A tyrosine in a loop, just beyond a pair of aspartates, is the landmark of this site on deoxyuridine 5'-triphosphate nucleotidohydrolase. Beside it run strands bearing small aliphatic side chains and a lysine. Our binder is a nanobody, numbered sequentially along its chain.

The target: MPVESSCSIKFAKLSEKAFAPVRGSVQAAGYDLKSAYEYVIPGRGKELVKTDLQIQVPDGTYGRVAPRSGLAWKNHIDVGAGVIDADYRGNVGVVMFNHSDSDFKISPGDRVAQLICEKIAYPDLVEVKTLDSTERGDGGFGSTGTN

The starting nanobody: QVQLVESGGGLVQAGDSLRLSCAASGRTSGFQAMGWFRQALGKEREFVAVIEFNPEVSYYTDSVKGRFTISRDNAKNTVYLQMNSLKPEDTAVYYCARLNMLLYSKSDFEDFADYWGQGTQVTVSS

Every structure and every change in binding here comes from prediction, with nothing measured.

At the start, the binder's CDR3 meets the target's L48, the stretch from A81 to D85, and that landmark, Y88. CDR2 faces the target's L14, K50, D52 and G90, and CDR1 reaches K50. Replacements are always in the nanobody. Each design is compared with the baseline, the best design so far, which is initially the starting sequence.

Are Y104->D and F109->S expected to increase affinity for the target?

Result: No; a large decrease is expected. In CDR3, Y104 lies against the target's V65 and A81 to I84 and hydrogen-bonds to the backbones of D85 and G93, while F109 rests on Y88. The variant cannot be placed reliably. Trading both rings for small polar groups plausibly sacrifices nonpolar contact and puts an acid near the target's D85.

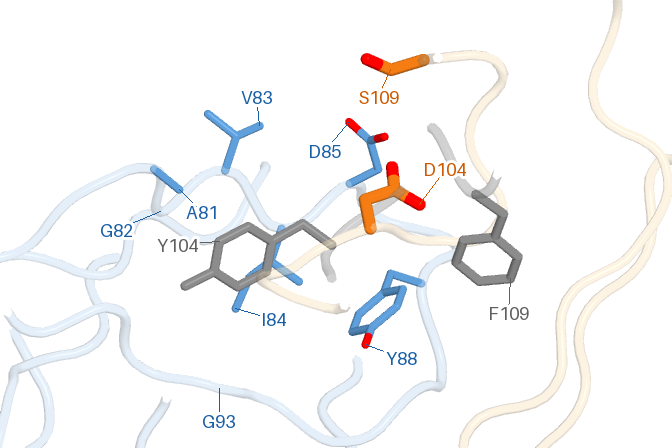
Y104->D and F109->S near target V83, D85 and Y88, with old side chains gray, new ones orange and target residues blue. Dashes in these pictures mark polar contacts in a single prediction; the text follows the consensus of the predictions, so the two can differ.

True or false: P55->Y, M101->W and Y104->Q would be predicted to favor binding?

Result: False; they are predicted to disfavor it. P55 in CDR2 sits against the target's L14 and D52, and M101 in CDR3 against L48. Both become bulkier as position 104 loses its ring. With no dependable model of the complex, we cannot divide the blame.

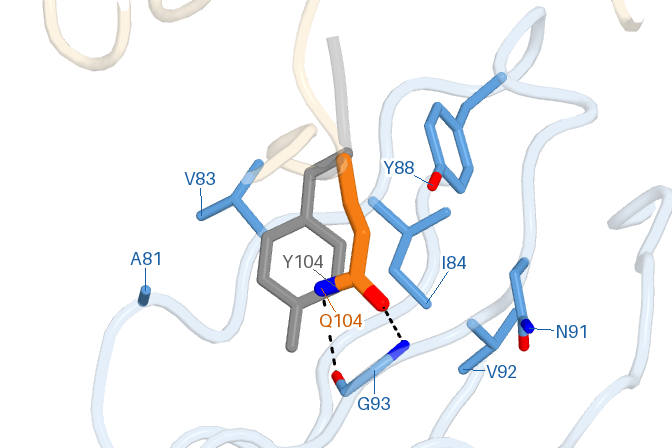
Y104->Q near target A81, V83, I84 and G93.

Is the variant with P55->Y and S105->F a stronger binder in the prediction?

Result: No, it is predicted to be much weaker. S105 in CDR3 hydrogen-bonds to the target's D85, which a phenylalanine side chain cannot do, and tyrosine may crowd the spot that proline fills. These are inferences, since no convincing arrangement emerges.

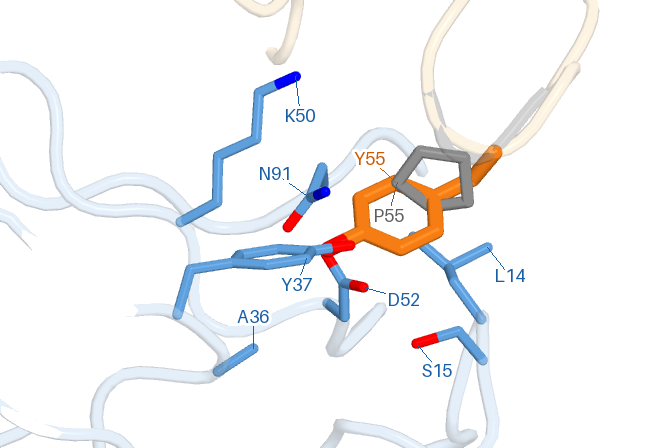
P55->Y overlaid on the baseline's pose, near target L14, S15 and D52.

Do L102->Q, Y104->M and S105->N improve predicted binding?

Result: No, they make it far worse. L102 only grazes the target's Y88, but its CDR3 neighbors hold the hydrogen bonds to D85. Methionine lacks tyrosine's hydroxyl and asparagine is larger than serine, though the variant's placement is too uncertain to show what matters.

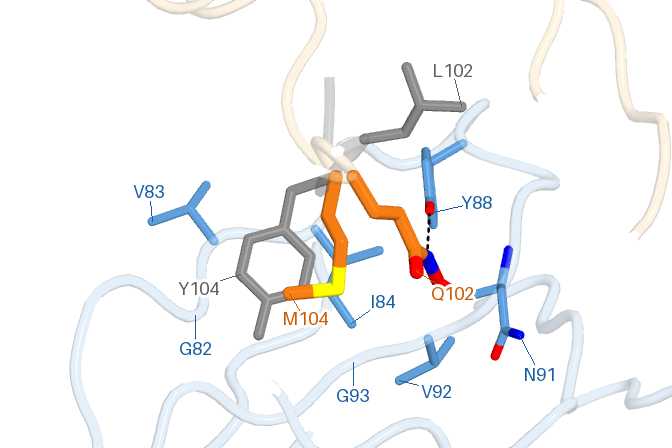
Y104->M and L102->Q near target V83, I84 and Y88.

What is the predicted effect of V57->Y, S105->F and F109->P on complex formation?

Result: It is predicted to be strongly disfavored. V57 in CDR2, which touches the target's L14, grows larger, while the hydroxyl serving D85 and the ring meeting Y88 disappear. Proline may also distort CDR3. No trustworthy complex is available to check this.

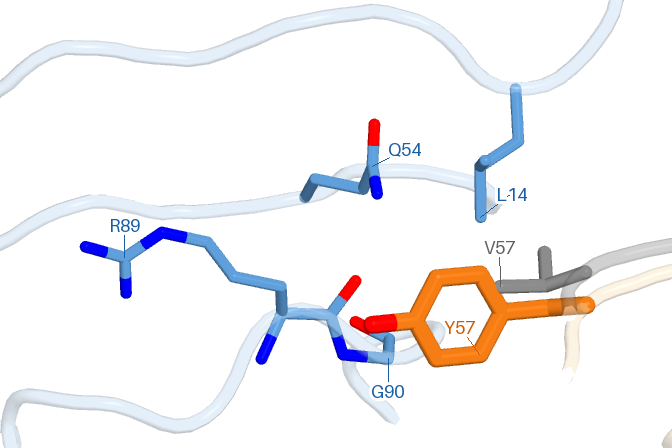
V57->Y near target L14, R89 and G90.

Are V57->F and Y104->G expected to increase affinity?

Result: No; little change is expected. F57 keeps the contact with the target's L14. G104 loses all of tyrosine's side-chain contacts but retains the backbone-to-backbone hydrogen bond with D85, while the binder's P55 gains target S15 and its L103 gains V95. Perhaps glycine preserves the loop's path and the other contacts compensate. The tyrosine is dispensable in this pairing, but the baseline stays.

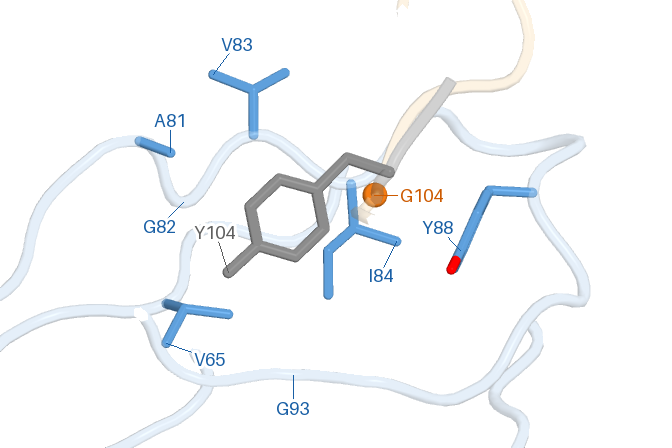
Y104->G near target V65, A81, V83 and I84.

True or false: P55->E, M101->R and L103->F would be predicted to favor binding?

Result: False; they are predicted to disfavor it heavily. The model settles on no clear complex. Glutamate could be repelled by the target's D52, arginine brings charge to the nonpolar L48, and phenylalanine may be too large where L103 meets L48 and G93.

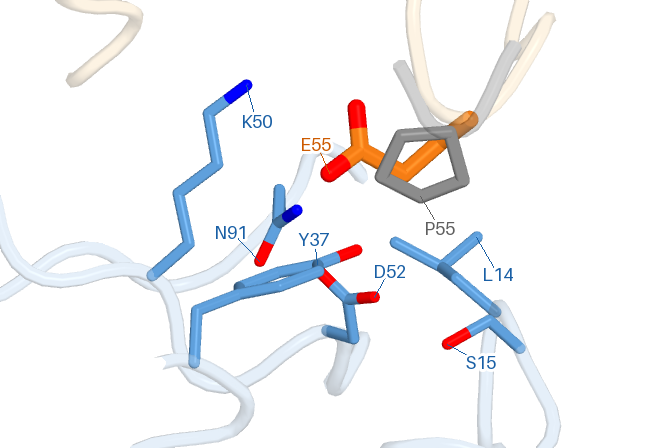
P55->E overlaid on the baseline's pose, near target L14, K50 and D52.

Is the variant with Y59->F and K106->L a stronger binder in the prediction?

Result: Yes, it is predicted to be stronger. Without the hydroxyl, the CDR2 ring at 59 touches the target's R89 as well as G90. In CDR3, L106 settles against D87, which lysine only brushed. The binder's P55 gains target S15, while its L103 loses its hold on L48. Close fit may count for more than charge pairing along this loop, though neither replacement is tested alone. Both enter the new baseline.

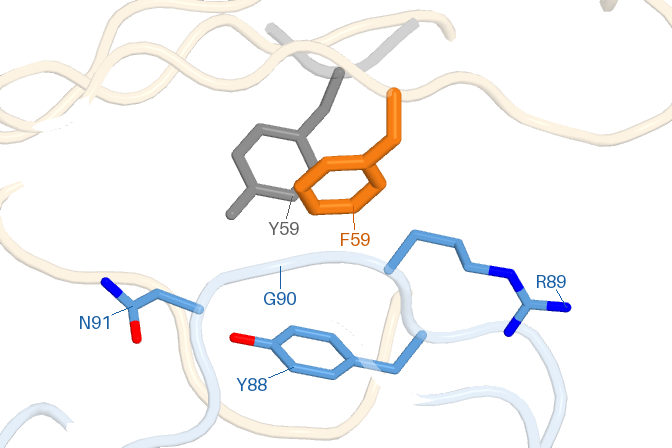
Y59->F near target Y88, R89 and G90.

Do P55->E, F59->Y and Y104->L improve predicted binding?

Result: No, they make it much worse. Besides restoring the hydroxyl at 59, this design brings an acid toward the target's D52 and puts a branched side chain where tyrosine bonds to G93. It cannot be positioned with confidence, so the cause remains open.

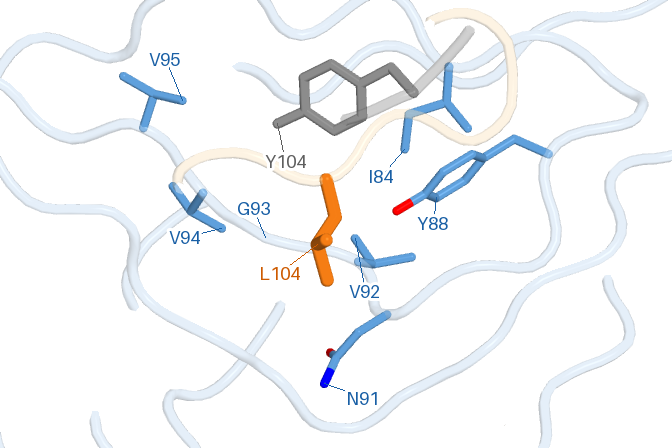
Y104->L overlaid on the baseline's pose, near target I84, Y88 and G93.

What is the predicted effect of Q32->N and Y104->V on complex formation?

Result: It is predicted to be greatly disfavored. Position 32 in CDR1 skims the target's K50 before and after. V104 only grazes A81, V83 and Y88 and, unlike glycine, loses the backbone bond to D85, which now bonds to the binder's L106. The binder's F109 also leaves target Y88, and its P55 leaves S15. Valine's branching may push the loop out of register.

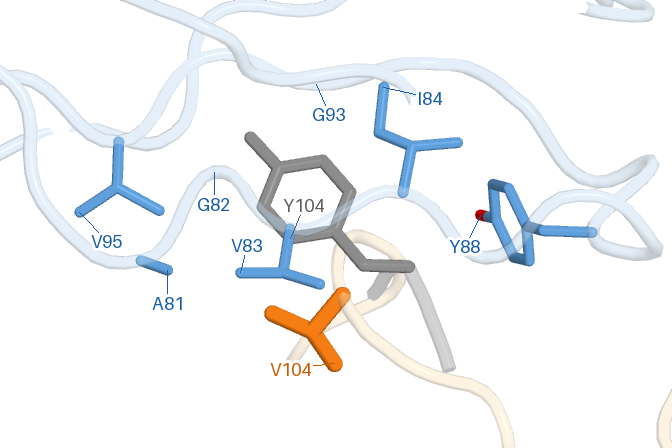
Y104->V near target A81, V83 and Y88.

Are L103->I and S105->T expected to increase affinity?

Result: No; a decrease is expected. L103 lightly touches the target's L48, A81, Y88, G93 and V95, whereas isoleucine brushes only Y88. T105 keeps the hydrogen bond to D85 and adds contact there, but the binder's L106 loses target D87. Branching close to the backbone may shift CDR3, even when the chemistry is conserved.

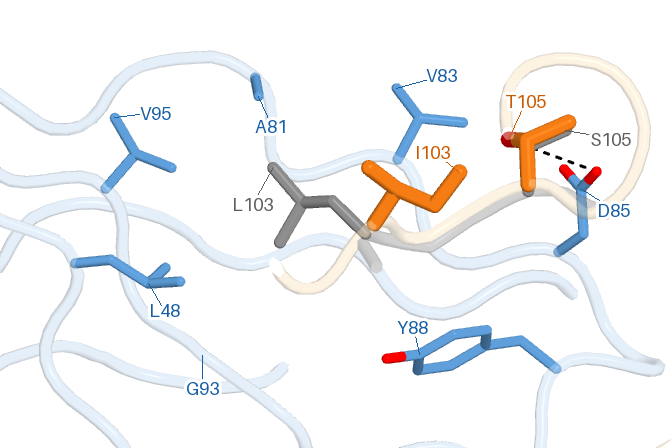
L103->I and S105->T near target D85, Y88 and V95.

True or false: Q32->W and E52->L would be predicted to favor binding?

Result: False; they are predicted to disfavor it sharply. E52 in CDR2, originally salt-bridged to the target's K50, hydrogen-bonds to the backbone of N91 in this baseline. Leucine can do neither, and tryptophan may crowd K50, although no reliable structure supports either explanation.

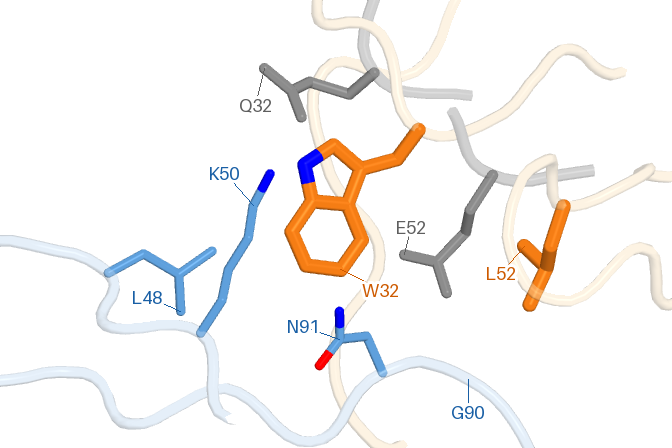
Q32->W and E52->L near target K50, G90 and N91.

Is the variant with N54->H, V57->N and N100->P a stronger binder in the prediction?

Result: Yes, it is predicted to be stronger. In CDR2, H54 keeps the backbone hydrogen bond to the target's K50. N57 still touches L14 and adds a hydrogen bond to the backbone of R89, while the binder's E52 gains target G90. Position 100 has no lasting target contact either way, though proline might stiffen CDR3. The new bond is a plausible contributor, but the replacements come together, and all three join the baseline.

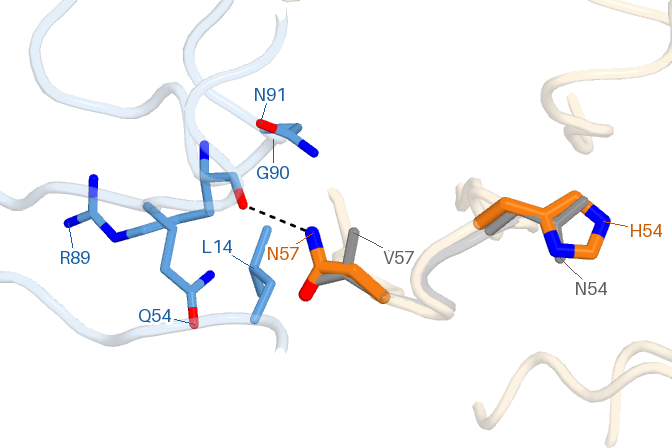
V57->N and N54->H near target L14, R89 and N91.

Do N57->T and L102->Y improve predicted binding?

Result: No, they make it far worse. The shorter T57 keeps the target's L14 but loses the bond to R89. Y102 presses against Y88 and G90, where leucine only grazed Y88, and the binder's E52 loses both G90 and its bond to N91. The added ring apparently cannot repay the lost hydrogen bonds, and may itself displace E52.

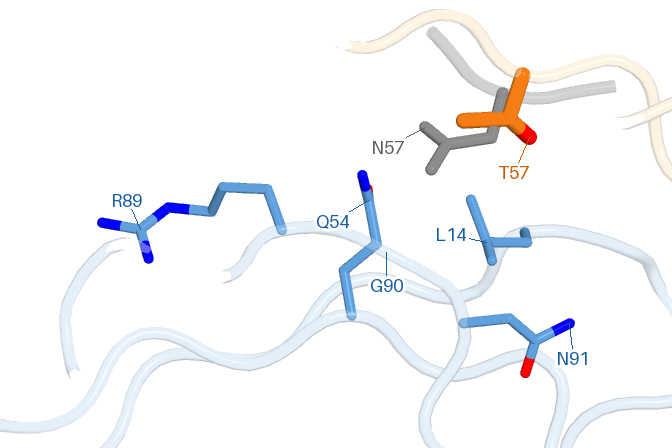
N57->T near target L14, R89 and G90.

What is the predicted effect of F59->E, L106->F and F109->N on complex formation?

Result: It is predicted to be strongly disfavored. F59 spans the target's Y88, R89 and G90, but glutamate keeps only R89. F106 trades D87 for R89 while staying on Y88, and N109 makes no lasting contact. Stripping two rings from around Y88 probably costs more than an acid near arginine can recover.

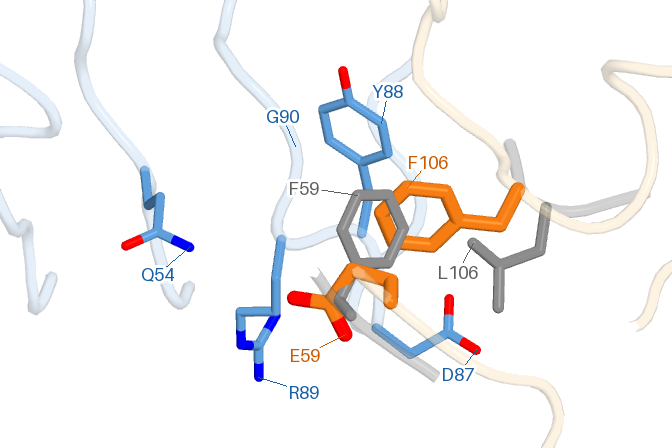
L106->F and F59->E near target D87, Y88 and R89.

Are N57->E, S105->K and L106->H expected to increase affinity?

Result: No; a large decrease is expected. The charges look complementary, with glutamate near the target's R89 and lysine near D85, yet no credible complex appears. Longer side chains may not fit where short ones hydrogen-bond, and histidine may match D87 and Y88 less well than leucine.

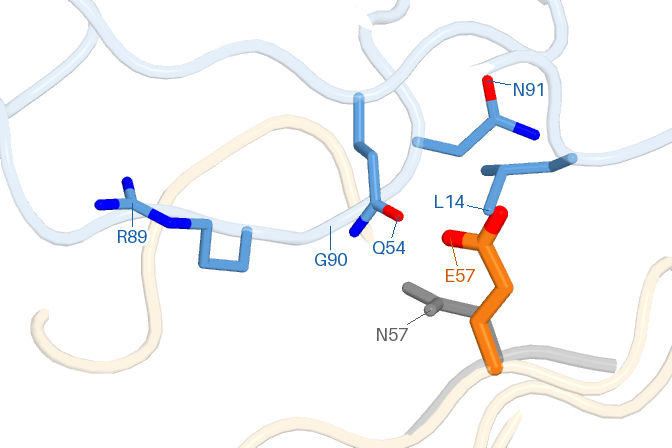
N57->E overlaid on the baseline's pose, near target L14, R89 and G90.

True or false: L102->Y, Y104->R and S105->Q would be predicted to favor binding?

Result: False; they are predicted to disfavor it severely. Arginine brings charge to the largely nonpolar patch around the target's V65 and I84, while larger side chains face Y88 and D85. Crowding is possible, but the placement is too doubtful to tell.

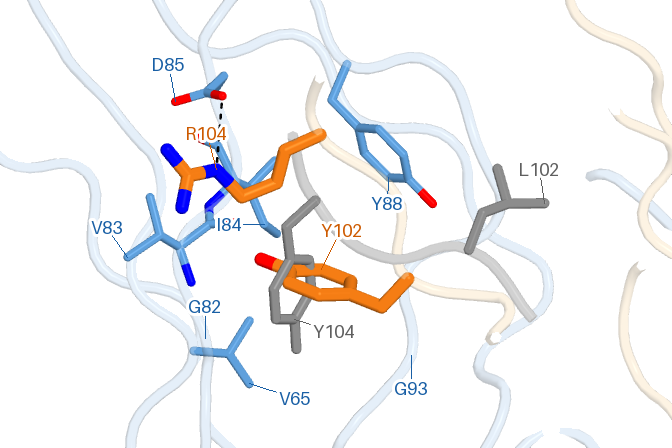
Y104->R and L102->Y near target V65, I84, D85 and Y88.

Is the variant with P55->F, L103->F and Y104->E a stronger binder in the prediction?

Result: No, it is predicted to be much weaker. Rings replace the proline beside the target's L14, S15 and D52 and the leucine now against V95, and an acid enters the tyrosine's nonpolar patch. Bulk and buried charge are both suspects, with no secure model to separate them.

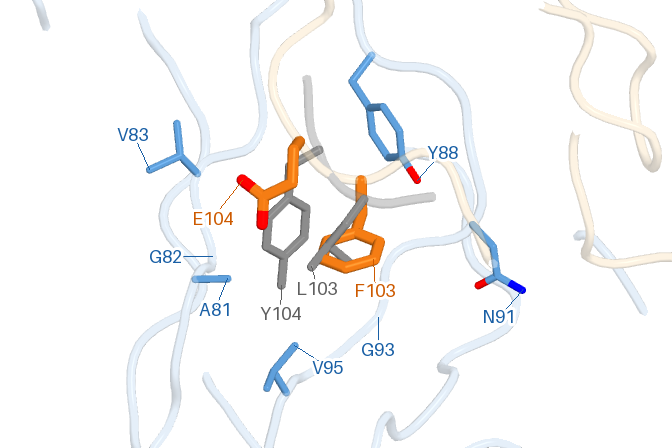
Y104->E and L103->F near target V83, G93 and V95.

The best design overall carries N54->H, V57->N, Y59->F, N100->P and K106->L. It is predicted to bind far better than the starting nanobody, with moderate confidence in its modelled interface.

Its sequence: QVQLVESGGGLVQAGDSLRLSCAASGRTSGFQAMGWFRQALGKEREFVAVIEFHPENSFYTDSVKGRFTISRDNAKNTVYLQMNSLKPEDTAVYYCARLPMLLYSLSDFEDFADYWGQGTQVTVSS

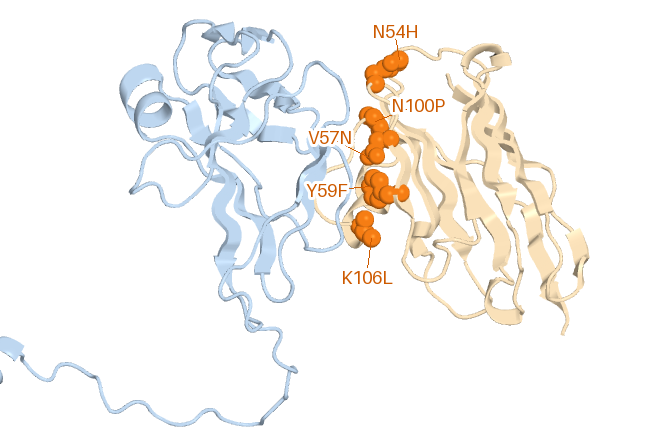
The final complex, with the target pale blue, the binder pale orange and side chains that differ from the start as orange spheres.

What, then, does this target want? The predictions favor a CDR3 that pairs its backbone at 104 with the target's D85, alongside a small hydrogen-bonding serine at 105. Tyrosine at 104 covers the patch around V65 and I84; glycine, accompanied by F57, is the only alternative that holds level. They favor nonpolar side chains around the target's Y88, namely the binder's F59, L106 and F109, with M101 and L103 meeting target L48 and V95.

In CDR2, they favor a compact P55 beside the target's L14, and polar side chains at 52 and 57 that bond to the target backbone at N91 and R89. The binder's Q32 and H54 hydrogen-bond to target K50.

Since replacements always come in groups, the warnings are tentative. The predictions weigh against rings or acids at 55, charged or branched side chains at 104, anything larger than serine at 105, losing the ring at 109, and trading a fitted contact for a charge that merely looks complementary.